# Fitting a helical minibinder to a DUF1566 protein

How can a helix cover exposed aromatic and aliphatic side chains while also satisfying the charges and backbone groups between them? That was the problem posed by the strands and loops of this site on a DUF1566 domain-containing protein from Gammaproteobacteria. All structures and binding outcomes here were computed predictions, not measurements.

Target sequence: MIKKLAVTLILPLLLTGCDQLSEKDRVLREQNFVRVTADGSIYTGSGNFAEDPWACVYDKSTGLHWEVKNAQPGLRAAKNTYTWHDPDMRKAYIGVPNGGSCTGSDCDAISFLKEVNKEGICGLSEWHLPENIEMGSIAFISKNKEIDPIFRNFFPNTQSADYWTSSTYAFQGGSAWAWDFKLGFDHVDWQKNPKHIRLVHGKVGDDYIKKNKNGLFGEKPERRE

Starting binder, 63 residues: MKKFTDDEKMKLHNKIWKEFHFEFRENGISSSDFEEIFEKVFPSGDFPKDFGKLIKLIRKKVK

The binder had three helices, and the first two made most of the contacts. Each step applied swaps to the best design so far, and they were carried forward only if the result scored above it. Swapped residues always belong to the binder.

## Step 1: I16Y and F51V

Neither I16 in helix 1 nor F51 in helix 3 touched the target consistently. The variant scored level with the start. The replacements made no lasting contact either, which probably explains the tolerance, although the pose moved and binder N27 lost its hydrogen bond to target T16.

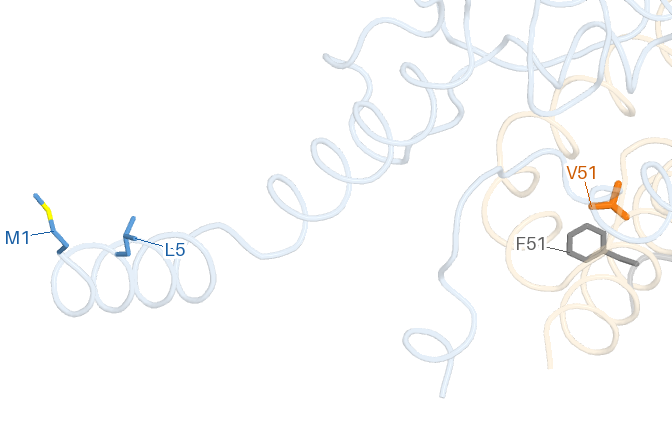
F51V near target M1 and L5, with the old side chain gray, the new one orange and target residues blue. In every panel, a dashed line is a polar contact in that particular model; the text follows the consensus of the predictions, so the two can differ.

## Step 2: F22L and E23Q

In helix 1, F22 lay against target I141, S142 and K143, and E23 formed a salt bridge with K143. The score was essentially unchanged. In a shifted pose, L22 still covered I141 and K143, while Q23 disengaged. Both the ring and the salt bridge therefore seemed dispensable.

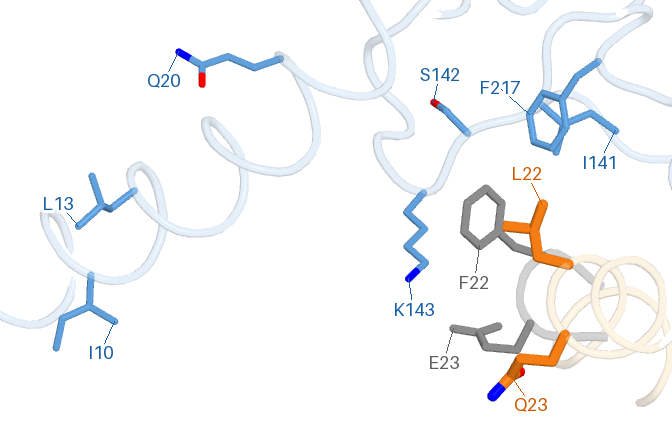
F22L and E23Q with target I141, S142 and K143.

## Step 3: N27W and E35I

N27 in helix 1 hydrogen-bonded to target T16. E35 in helix 2 rested among target Y169, F171 and W177, hydrogen-bonding to W177 and the A170 backbone. A large predicted loss followed. W27 found no partner, and I35 kept only nonpolar contact with Y169 and W177. Isoleucine cannot replace a carboxylate's hydrogen bonds, a plausible cause, though N27W may have contributed.

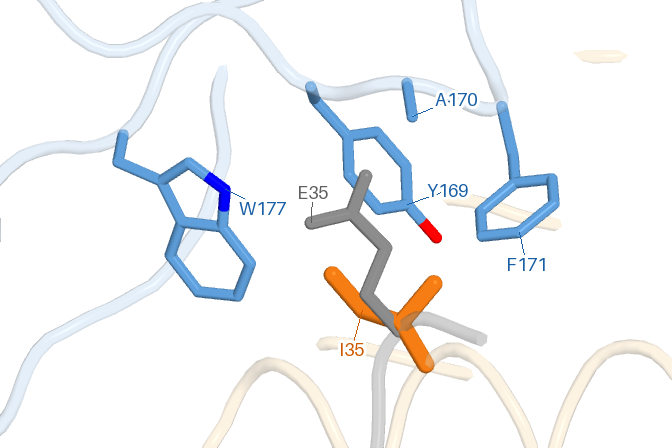
E35I with target Y169, A170, F171 and W177.

## Step 4: M10E, R25Y, G28N and F51W

In helix 1, M10 covered target V188, D189 and W190, while R25 touched I141 and L216 and paired with D186. Loop residue G28 grazed target N214, and F51 was free. The variant scored far below the start, and its pose changed.

E10 hydrogen-bonded to target Q172 and S175 but brought its charge close to D189. Y25 hydrogen-bonded to D186, N28 met N214, and W51 stayed clear. Repulsion and the missing salt bridge may have outweighed the new bonds.

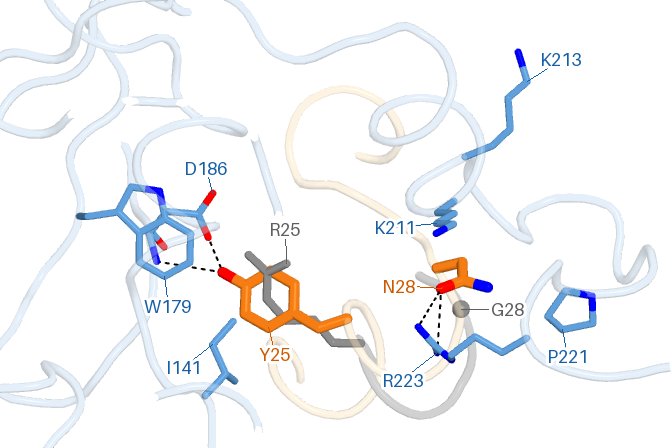
R25Y and G28N with target I141, W179, D186 and K213.

## Step 5: K15I, F22W, F24I and R25Y

Within helix 1, K15 and F24 had no regular partners, F22 covered target I141 to K143, and R25 paired with D186. The predicted loss was large. W22 kept the same neighbors and I15 and I24 had none, but Y25 touched only target N214. The binder moved, loosening its hold on target F185. Removing arginine was a likely factor, though it was not isolated.

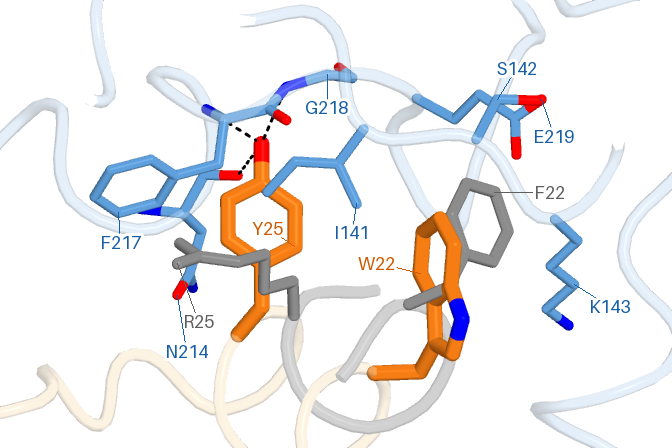
R25Y and F22W with target I141, S142, K143 and N214.

## Step 6: D7N, W17F, R25Y and S30K

In helix 1, D7 hydrogen-bonded to target W190, and both W17 and R25 held D186. Loop residue S30 brushed target K213. This design scored far below the start. No reliable pose emerged, so new contacts could not be read. Phenylalanine lacks tryptophan's NH donor and tyrosine lacks arginine's charge, so D186 may have lost both partners.

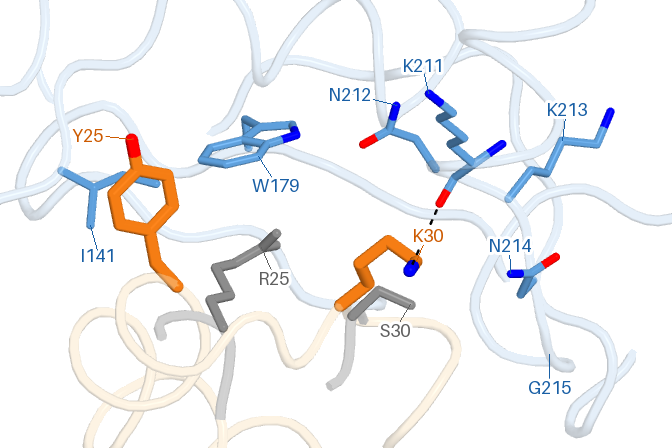
R25Y and S30K with target I141, W179, K213 and N214.

## Step 7: F20Y and S32A

F20 in helix 1 touched target I10, while S32 in helix 2 had no stable contact. The pair gave a predicted gain and became the best design so far. Neither replacement engaged the target. The binder resettled, bringing its S30 against target N214 and giving up the E23 salt bridge and N27 hydrogen bond. Alanine may have steadied helix 2, but the contacts did not explain the gain.

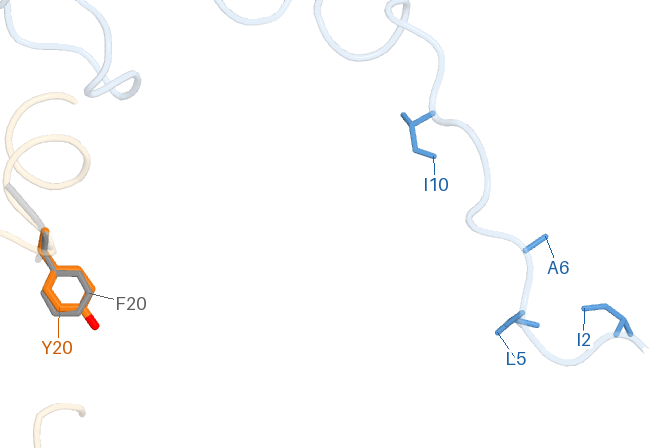
F20Y with target I2, L5, A6 and I10.

## Step 8: E26L and E36T

E26 in helix 1 only skimmed target K143 and L216, and E36 in helix 2 lacked a steady partner. The variant scored on a par with the step 7 design. L26 settled against target C18 and L216, while T36 grazed F171. These contacts were perhaps too peripheral to matter.

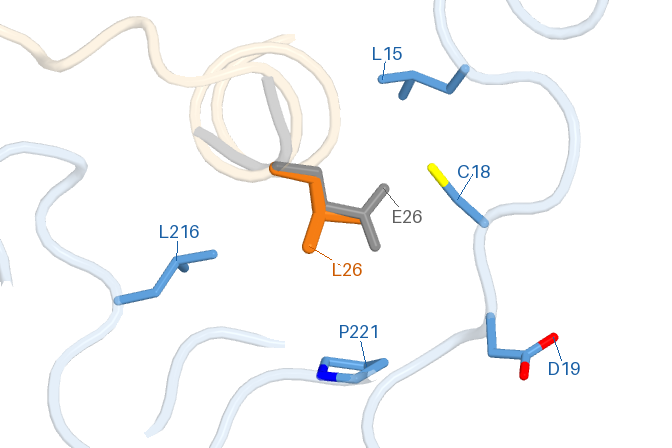
E26L near target C18 and L216, with the old binder superimposed on the new pose.

## Step 9: D6P and I29V

D6, early in helix 1, touched target W190 and hydrogen-bonded to Q172. Loop residue I29 just reached target N214. There was no clear predicted gain or loss. P6 kept only W190, V29 withdrew, and binder D33 paired with target K213. Proline often fits a helix's first turn, which may explain its acceptance.

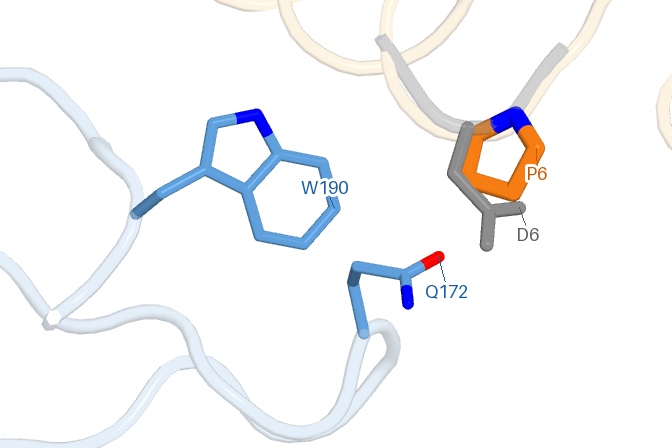
D6P with target Q172 and W190.

## Step 10: N14D and K18E

In helix 1, N14 touched target H187 and V188 and hydrogen-bonded to the V188 backbone, while K18 leaned on F185. The result scored far below the best design so far. D14 kept a bond to that backbone and added one to H187, and E18 still touched F185. However, the pose shifted and binder R25 lost a backbone hydrogen bond to target N214. Extra negative charge probably suited this strand poorly, since it carries D186 and D189.

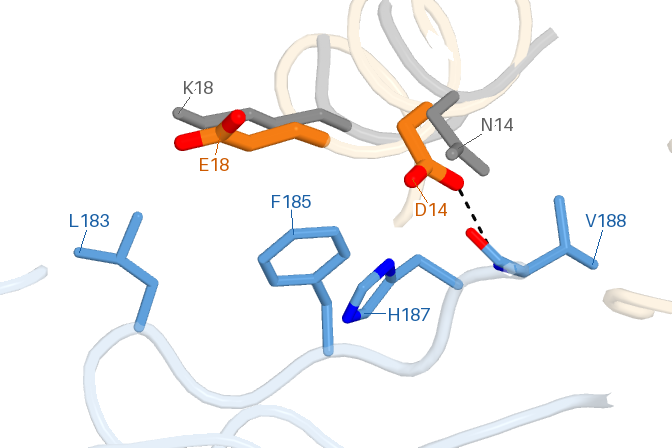
N14D and K18E with target F185, H187 and V188.

## Step 11: E26L and P43S

E26 lay at the fringe of target K143 and L216, and P43 in helix 2 was out of contact. A predicted gain made this the best design so far. L26 met target D19 and L216, while S43 stayed free. Binder W17, F22 and E36 gained contacts with target W177, L21 and F171, respectively. Since E26L brought no gain in step 8, removing proline may have helped, but neither swap was tested alone.

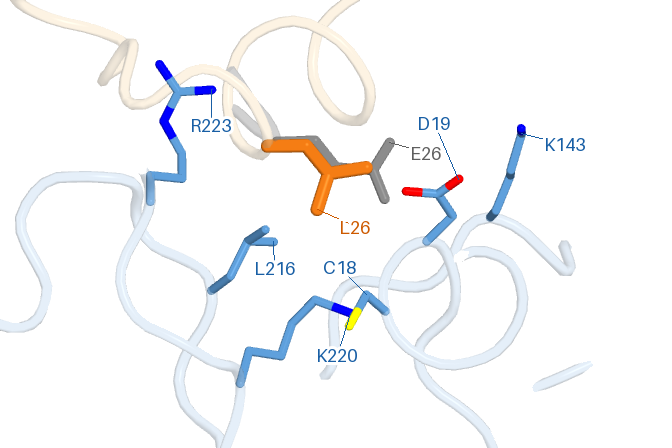
E26L with target D19, K143 and L216.

## Step 12: M10I and E39D

M10 covered target V188, D189 and W190, and E39 in helix 2 touched F171. The score held steady against the step 11 design. I10 contacted target Q172, V188 and W190, and D39 retained F171. Both swaps preserved the original chemical character, which apparently sufficed.

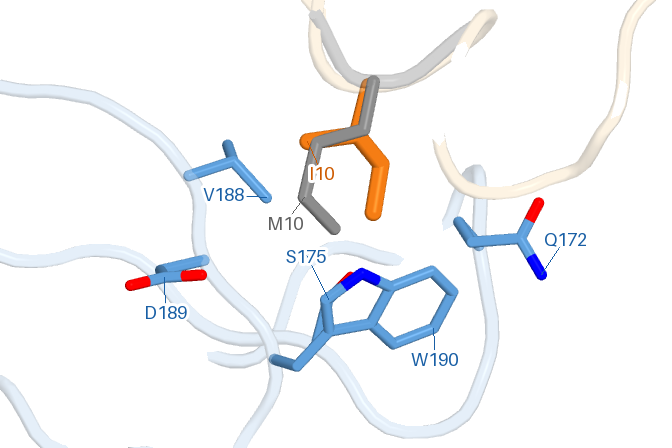
M10I with target Q172, V188, D189 and W190.

## Step 13: S31L and E39M

In helix 2, S31 sat against target W177 and hydrogen-bonded to N132 and D186, while E39 touched F171. The pair produced a large predicted loss. M39 kept its contact. L31 met target W177, D186 and H187 without either hydrogen bond, and binder H13 and W17 came off W177. Leucine probably crowded a polar niche, though E39M could have shared the cost.

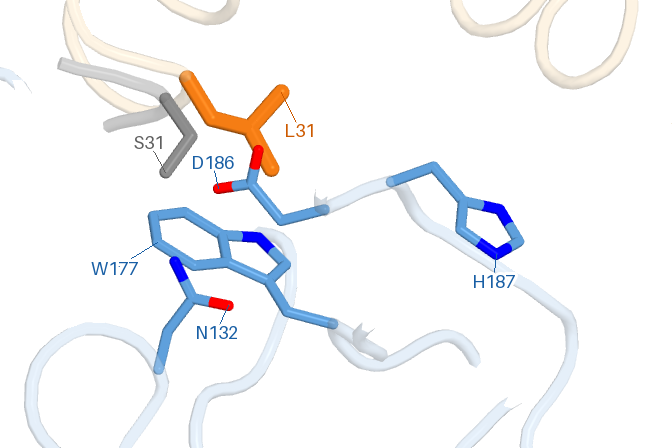
S31L with target N132, W177, D186 and H187.

## Step 14: K18R and L26H

In helix 1, K18 rested on target F185, and L26 on D19 and L216. The variant scored about even with the best design so far. R18 preserved the positive charge and F185 contact, while H26 touched target L216, P221 and E222. Position 26 thus appeared permissive.

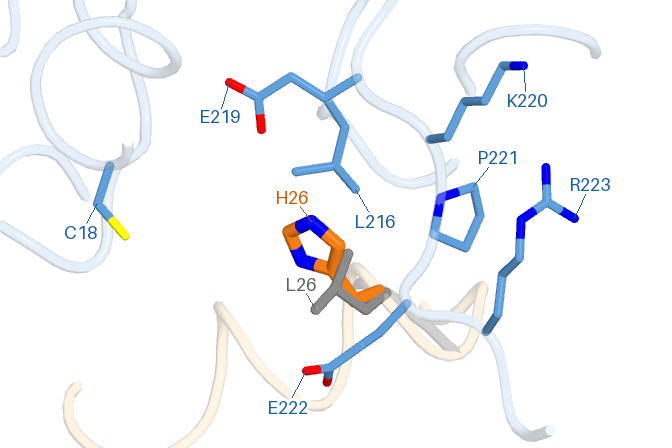
L26H with target L216, P221 and E222.

## Step 15: D6P, F22I, G45S and V62I

D6 contacted target Q172 and W190, and F22 spanned L21, I141 to K143 and L216. G45 in a loop and V62 in helix 3 had no persistent partners. The combination scored above the step 11 design and was kept. P6 retained W190, I22 retained I141 to K143, and S45 and I62 remained free. Binder H21 newly reached target I141, perhaps helped by the smaller I22, but no single swap could be credited.

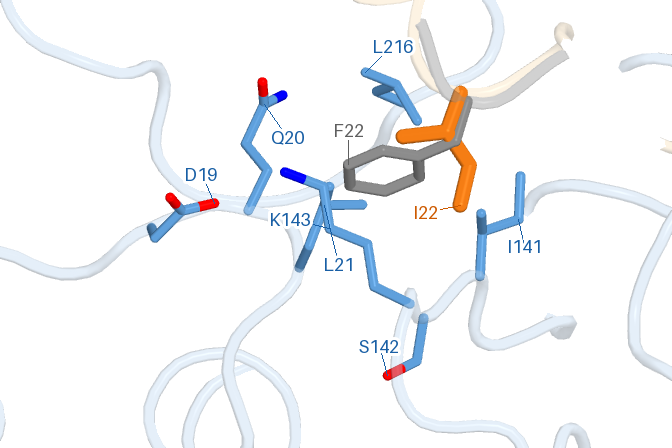
F22I with target L21, I141, S142, K143 and L216.

## What this target wants from a binder

The step 15 design was the overall best, scoring far above the start with a confidently predicted interface. It carried D6P, F20Y, F22I, E26L, S32A, P43S, G45S and V62I.

Final binder: MKKFTPDEKMKLHNKIWKEYHIEFRLNGISSADFEEIFEKVFSSSDFPKDFGKLIKLIRKKIK

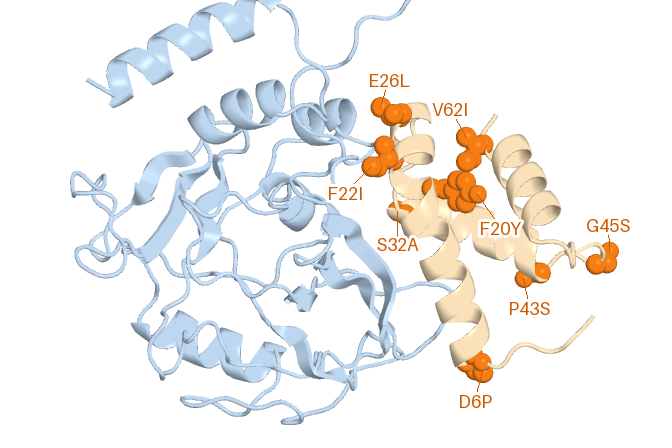
The final complex, with the target pale blue, the binder pale orange and changed side chains as orange spheres.

The predictions favored keeping three binder partners around target D186: tryptophan at 17, positively charged arginine at 25 and small, polar serine at 31. They also favored glutamate at 35, bonding to target A170 and W177, and neutral asparagine at 14 against the V188 backbone.

Around this polar core, the models favored nonpolar side chains at binder 10, over target V188 and W190, and at 22, beside I141. Lysine or arginine suited 18, against target F185, while 6 and 26 accepted varied chemistry.

The predictions argued against added acids at 10, 14 and 18, tyrosine at 25, and hydrophobic replacements at 31 and 35. Because swaps always came in groups, each of these preferences remains an inference.